Designing a nanobody against a Flavobacterium sorting signal domain

The surface our binder covers is made of beta strands and the loops beside them, with a mix of hydrophobic and polar side chains. It belongs to the T9SS sorting signal type C domain-containing protein of Flavobacterium sp. Root420, and the sequence used here may be just one domain of that protein. The binder is a nanobody of 124 residues.

Target sequence: MKDKTIKVTSAKENIKEVTIFDISGKMIYTKTKVNSSELHLSNLQSGNQVLLAKVTLENDYVVTKKVLFQ

Starting binder: QVKLEESGGGSVQTGGSLRLTCAASGRTSSIYNIGWFRQAPGKEREFVSGINWIIGITGYADSVKGRFTISRDNAKNTVDLQMNSLKPEDTAIYYCAAATRPGDIEVEKYYDYWGQGTQVTVSS

A model of the two together, with the target as the first chain:
Amino acid sequence: MKDKTIKVTSAKENIKEVTIFDISGKMIYTKTKVNSSELHLSNLQSGNQVLLAKVTLENDYVVTKKVLFQ
Amino acid sequence: QVKLEESGGGSVQTGGSLRLTCAASGRTSSIYNIGWFRQAPGKEREFVSGINWIIGITGYADSVKGRFTISRDNAKNTVDLQMNSLKPEDTAIYYCAAATRPGDIEVEKYYDYWGQGTQVTVSS
Repeated sequence: MKDKTIKVTSAKENIKEVTIFDISGKMIYTKTKVNSSELHLSNLQSGNQVLLAKVTLENDYVVTKKVLFQ
Repeated sequence: QVKLEESGGGSVQTGGSLRLTCAASGRTSSIYNIGWFRQAPGKEREFVSGINWIIGITGYADSVKGRFTISRDNAKNTVDLQMNSLKPEDTAIYYCAAATRPGDIEVEKYYDYWGQGTQVTVSS
């Protein structure tokens, strides 16, 4: 989905936190204590930009995903 | 520094609507997040809604989801909180706050600059 949302889901563990970075590594958004197997981030007003989403699970496993907006 | 001014508060009946505006001035390019918090008499101040100034992600407290909508106007350096379907429980002083450092938009401790507050009263 590229129409102003980021959806993050986890099959087994609840999500602990999600942090969004720009390509330079600057932290631009964070959500702690998600306490759910999914998180929807909406109202993105980002043009031509690559973002990195760092997803930390309750078992401390970390997944990083690239998100591309054009 | 950042200066914040709230407007739009007032009294309404249950089920009514109000629109609050937060006007930011000063070093607005340093703003990371803008948030609305409220404090009812005898209660702790609580998060209501917030918006990330950089990429526009919004957040809402569960108690206001579906009733309140936060939006921004970058050209005017303003943030609006549209409050619909108001309840007596929404009665509080509403504060606009700005964070100039990274942090969770829902967590009060990350907000460095605060407005003076505007009263919202919802009568039965």

Numbering runs sequentially along each chain, not by an antibody scheme. Every structure and binding outcome here is computed, and none is measured. Each candidate carries one or more swaps and is compared with the incumbent, the best design so far. We begin with the starting binder as incumbent, although the modelling cannot place it reliably on the target.

The first candidate swaps I to M at position 54, in the binder's CDR2 loop, and is predicted to underperform the incumbent. Methionine trades a branched hydrophobic side chain for a longer, more flexible one. Neither design has a dependable placement, so contacts cannot explain the loss.

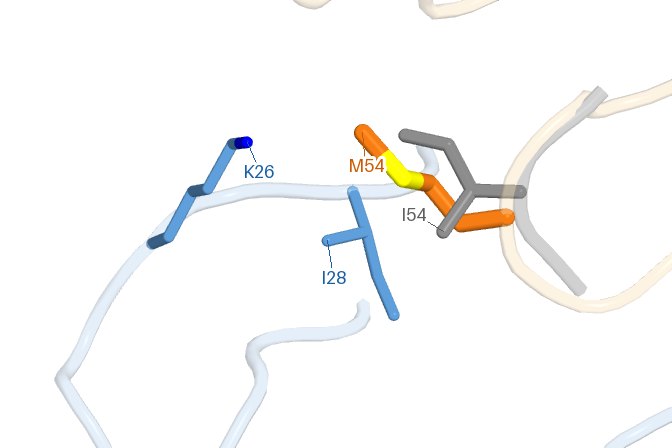
I to M at binder position 54 near target K26 and I28, with the old side chain gray, the new one orange and target residues blue. Only one of the repeated predictions is pictured each time, with dashes for its possible hydrogen bonds; the text counts only contacts that most of the models share.

If we swap G to A at position 56, also in CDR2, binding is expected to go down. Alanine adds a methyl group and restricts the backbone, but with the complex still uncertain we cannot say whether either matters.

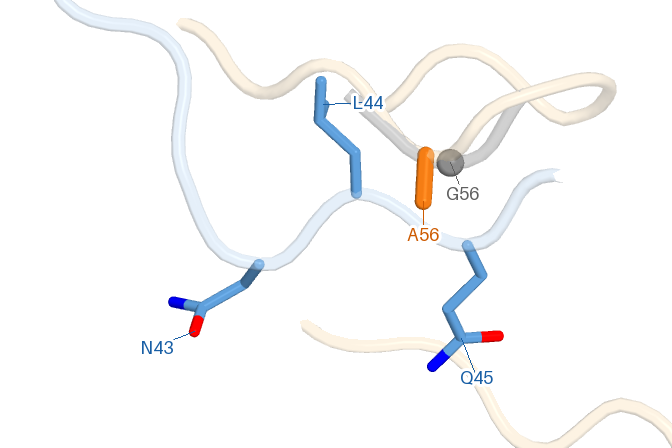
G to A at binder position 56, with target N43, L44 and Q45.

A candidate combining I to V at position 55 with G to F at position 56 is probably a weaker binder than the incumbent. One CDR2 side chain shrinks while its neighbor gains an aromatic ring. No clear binding mode emerges, and we cannot divide the blame between the swaps.

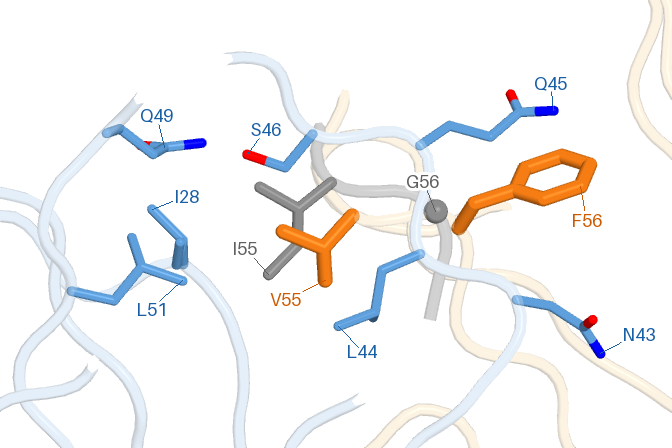
I to V at binder position 55 and G to F at position 56, with target I28, N43 to S46, Q49 and L51.

With I to R at position 55, the binder performs worse than the incumbent in the prediction. A long, positively charged side chain replaces a hydrophobic one, and again there are no trustworthy contacts to interpret.

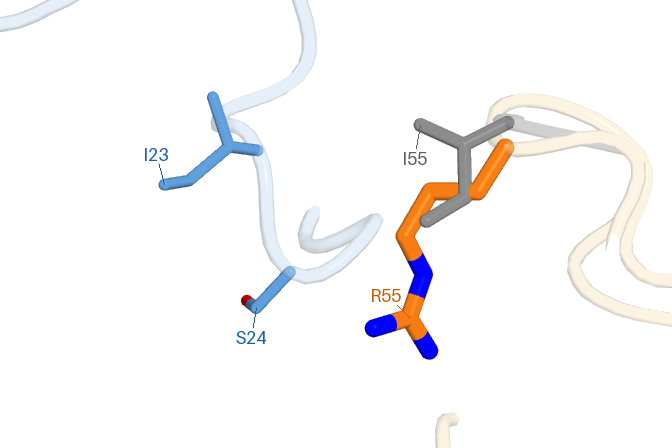
I to R at binder position 55, with the old binder laid onto the new pose and target I23 and S24 drawn.

Now consider T to V at position 100, in CDR3. This candidate is predicted to outperform the incumbent and takes its place. The model now settles on a binding mode, yet V100 itself keeps no consistent contact with the target. Valine is shaped like threonine, with a methyl in place of the hydroxyl, so it may help indirectly by steadying the loop. All later candidates carry it.

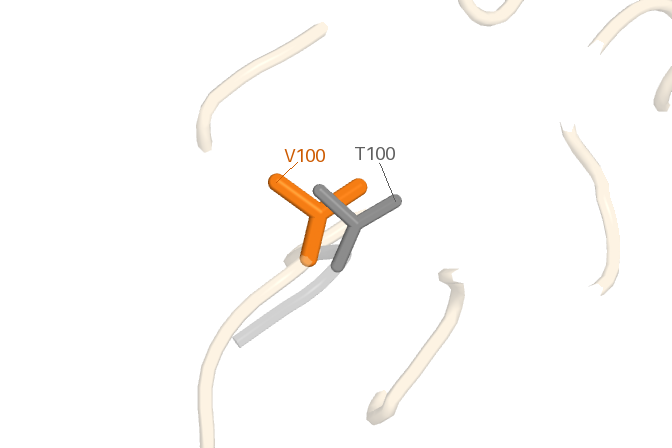
T to V at binder position 100, with no target residue close enough to be drawn.

Swap I to V at position 57, in CDR2, and predicted binding falls sharply. The incumbent's I57 rests against target Y29, L41 and F69, a cluster of aromatic and aliphatic side chains. With valine, the binder no longer docks reliably. The residues differ by only one carbon, which suggests that this patch needs the full reach of isoleucine.

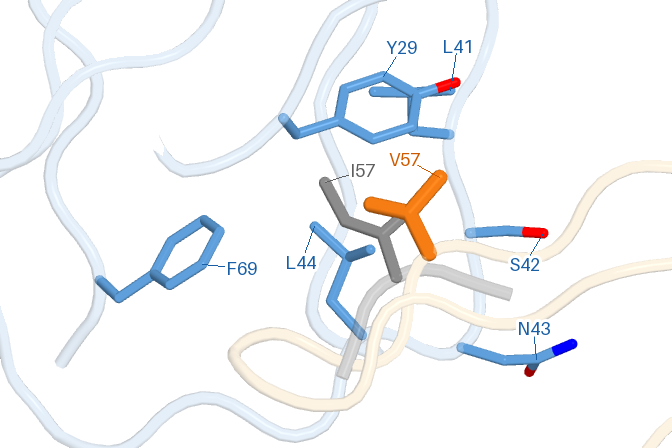
I to V at binder position 57, with target Y29, L41 to L44 and F69.

On this incumbent, G to A at position 56 probably makes a much weaker binder. We can now see what the glycine does: its backbone hydrogen bonds to the backbone of target L44. With alanine, the placement becomes uncertain. Glycine permits close approaches and backbone angles that other residues disfavor, and the loop may depend on either.

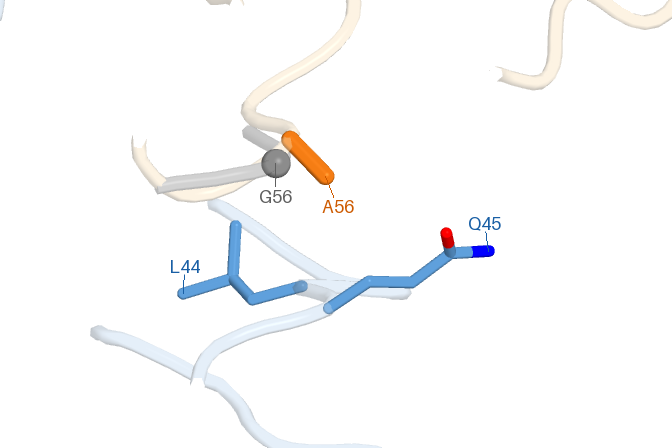
G to A at binder position 56, beside target L44 and Q45.

G to Q at position 56 performs far worse than the incumbent in the modelling. Glutamine can make hydrogen bonds of its own, yet the defined binding mode, with its bond to target L44, is lost. Since a small nonpolar side chain and a longer polar one both do badly, the likely problem is having a side chain here at all.

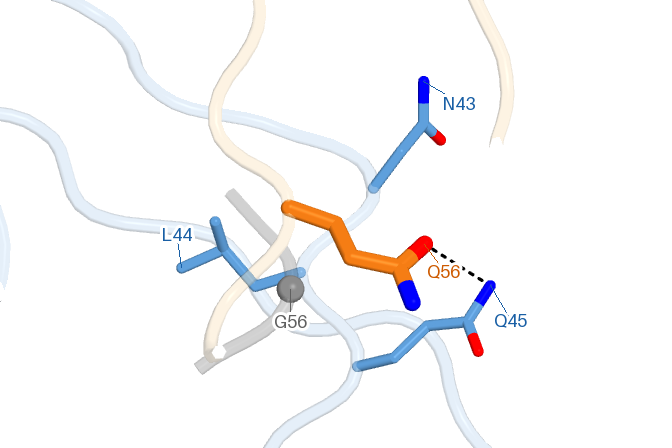
G to Q at binder position 56, with target N43, L44 and Q45.

The next candidate has two CDR3 swaps, G to Y at position 103 and I to F at position 105. It is predicted to outperform the incumbent, and both are carried forward. G103 only grazes target Y29 and T30, and Y103 makes similarly light contact with M27 and T30. At position 105, phenylalanine lies against target Y29 as isoleucine does, and pairing two aromatic rings may improve the fit.

CDR2 adjusts as well. Binder I55 gains side-chain contact with target L44 and a backbone-to-backbone hydrogen bond with Q45, while binder I51 loses touch with L44. The bond to target N43 passes from the backbone of I55 to that of G56, which gives up its bond with L44. Neither swap is tested alone, so the credit belongs to the pair.

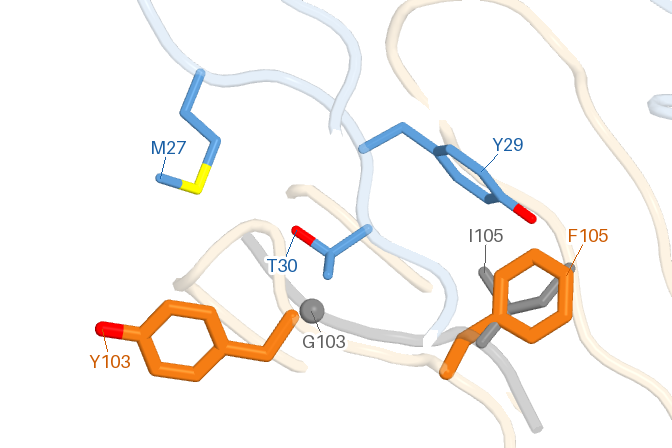
G to Y at binder position 103 and I to F at position 105, with target M27, Y29 and T30.

If P to F at position 102 is applied to CDR3, binding is expected to drop steeply. P102 sits against target M27 and I28, and its backbone hydrogen bonds to both the backbone and the side chain of T30. Phenylalanine touches more of the target, from M27 through T30, but those bonds disappear, and binder Y32 loses contact with target I28. Proline's rigid ring plausibly holds the backbone in position for bonding. Notice that touching more residues need not improve a design.

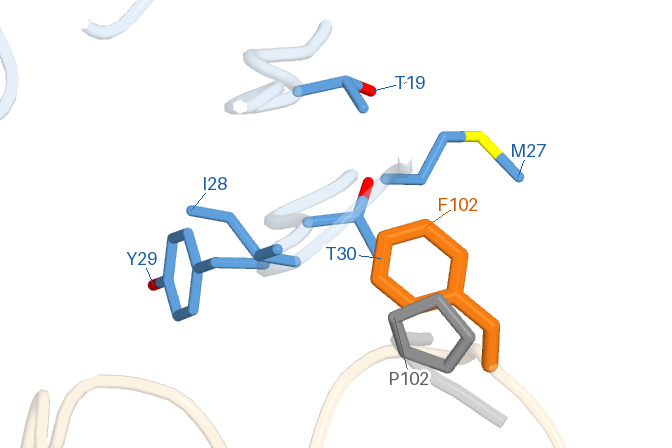
P to F at binder position 102, with target T19 and M27 to T30.

The candidate with D to Y at position 104, in CDR3, is probably far weaker than the incumbent. D104 lies against target K31 and T32 and hydrogen bonds to both the side chain and the backbone of T32. With tyrosine, no reliable complex is found. A short carboxylate suits these hydrogen bond donors and the nearby lysine, and a bulky ring probably cannot reproduce its geometry.

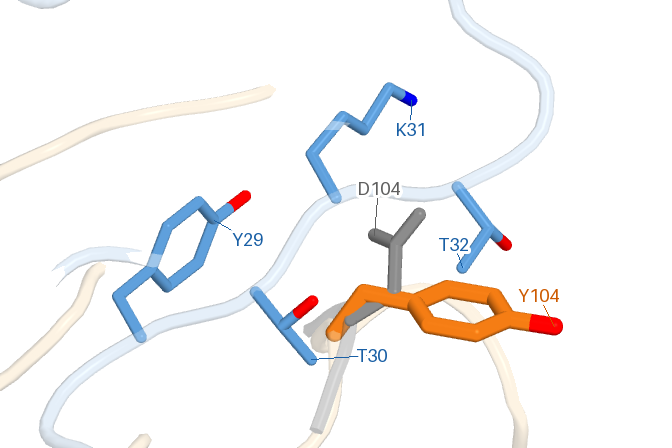
D to Y at binder position 104, with target Y29, T30, K31 and T32.

With F to W at position 105, the binder performs better in the prediction and becomes the incumbent. Tryptophan keeps the contact with target Y29, and its backbone now hydrogen bonds to that residue. Binder N33 also comes against Y29, and D104 gains a backbone-to-backbone bond with target T30. In exchange, binder Y32 loses its hydrogen bond to target K26, N52 loses contact with Y29, and P102 loses its bond to the T30 side chain. The larger ring may cover the tyrosine better and seat CDR3 more favorably along the strand.

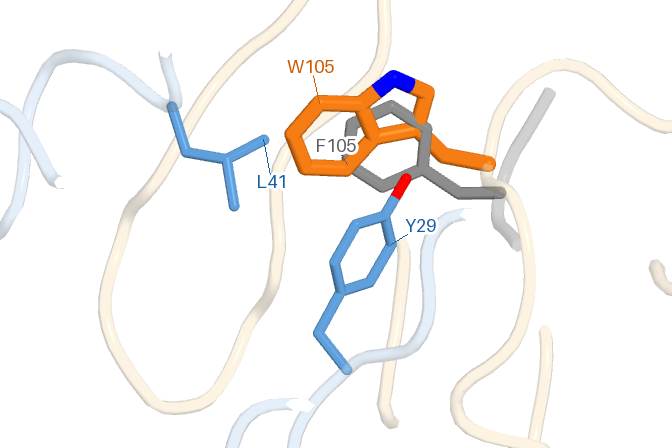
F to W at binder position 105, with target Y29 and L41.

Combining G to A at position 56 with P to F at position 102 gives a candidate predicted to underperform the incumbent by a wide margin. In the incumbent, the G56 backbone bonds to target N43, while P102 contacts M27 and I28 and pairs with the T30 backbone. The candidate has no settled placement. Each swap has been unfavorable alone, so both may contribute.

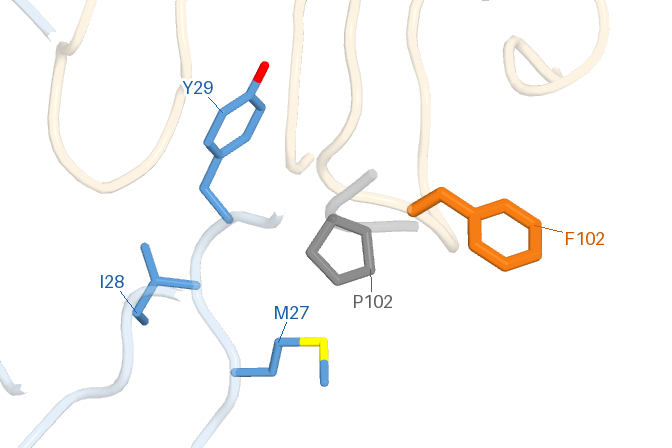
P to F at binder position 102, with the variant laid onto the earlier design's pose and target M27, I28 and Y29 drawn.

If we pair I to M at position 54 with P to F at position 102, predicted binding goes down a long way. I54 normally leans on target I28, which P102 also touches, and with both replaced the binder cannot be placed with confidence. Losing the proline could be enough, so we learn little about methionine itself.

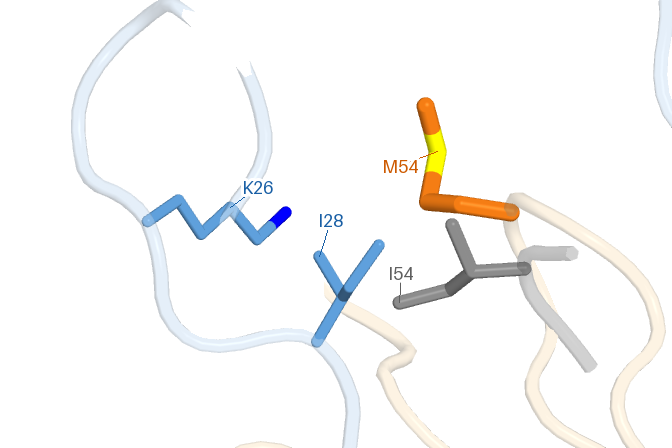
I to M at binder position 54, with target K26 and I28.

Applied alone to the present incumbent, G to A at position 56 probably gives a much weaker binder. The glycine's backbone bonds to target N43, whereas alanine leaves the whole complex uncertain. The preference for glycine thus survives a change of bonding partner, which fits a need for its small size or backbone freedom.

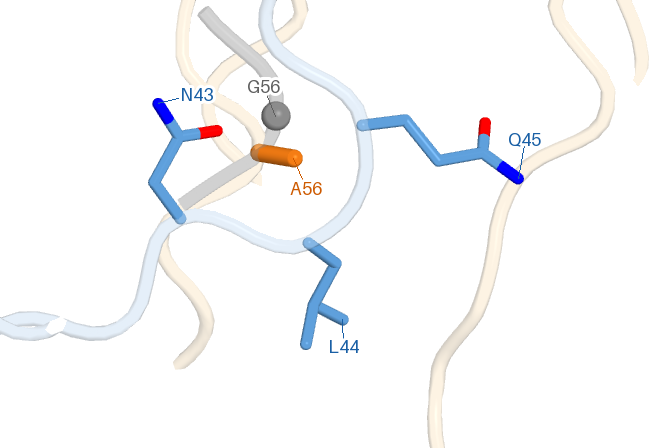
G to A at binder position 56, next to target N43, L44 and Q45.

With T to N at position 58, in CDR2, the modelled binder performs better than the incumbent, and the swap is kept. Both residues make a backbone-to-backbone hydrogen bond with target S42 and lie against N43. Elsewhere, binder I55 loses contact with target L51. Asparagine's amide is compatible with these polar neighbors, but the contacts do not explain the gain.

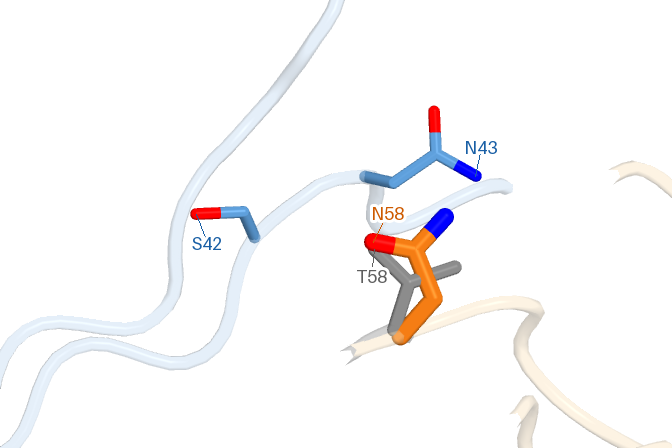
T to N at binder position 58, with target S42 and N43.

This candidate is the best design overall. It differs from the start by T to N at position 58, T to V at position 100, G to Y at position 103 and I to W at position 105. It is predicted to bind far better than the starting binder, although the modelled interface is only moderately certain.

Final binder: QVKLEESGGGSVQTGGSLRLTCAASGRTSSIYNIGWFRQAPGKEREFVSGINWIIGINGYADSVKGRFTISRDNAKNTVDLQMNSLKPEDTAIYYCAAAVRPYDWEVEKYYDYWGQGTQVTVSS

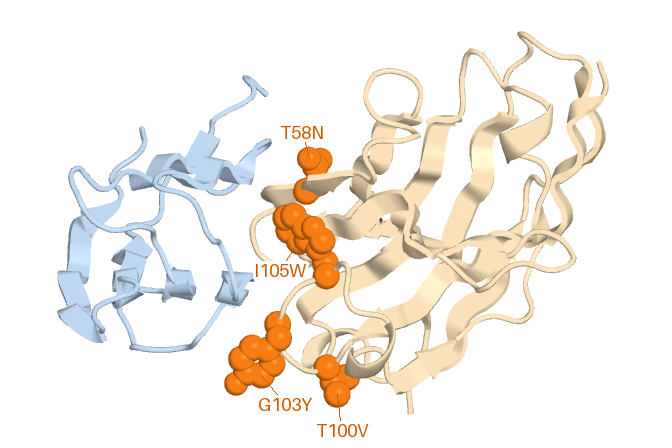
The whole final complex, with the target pale blue, the binder pale orange and side chains that differ from the start as orange spheres.

What does this target want from a binder? The predictions favor hydrophobic cover for target I28, Y29, L41 and L44, supported by backbone hydrogen bonds. In CDR2, I54 and I55 meet target I28, and I57 reaches Y29, L41 and L44. The backbones of binder I55, G56 and N58 bond to target Q45, N43 and S42, respectively. Glycine is preferred at position 56, and asparagine over threonine at position 58.

In CDR3, the predictions favor a rigid proline at position 102 to pair with target T30, a short acidic residue at position 104 to bond with T32, and a large aromatic, tryptophan, at position 105 against Y29. Valine at position 100 appears to help indirectly. Binder Y103 contacts target M27 and T30, and binder E106 forms a salt bridge with target K31, though neither is tested alone. The predictions argue against adding a side chain at position 56, shortening I57, or putting aromatic bulk at positions 102 and 104.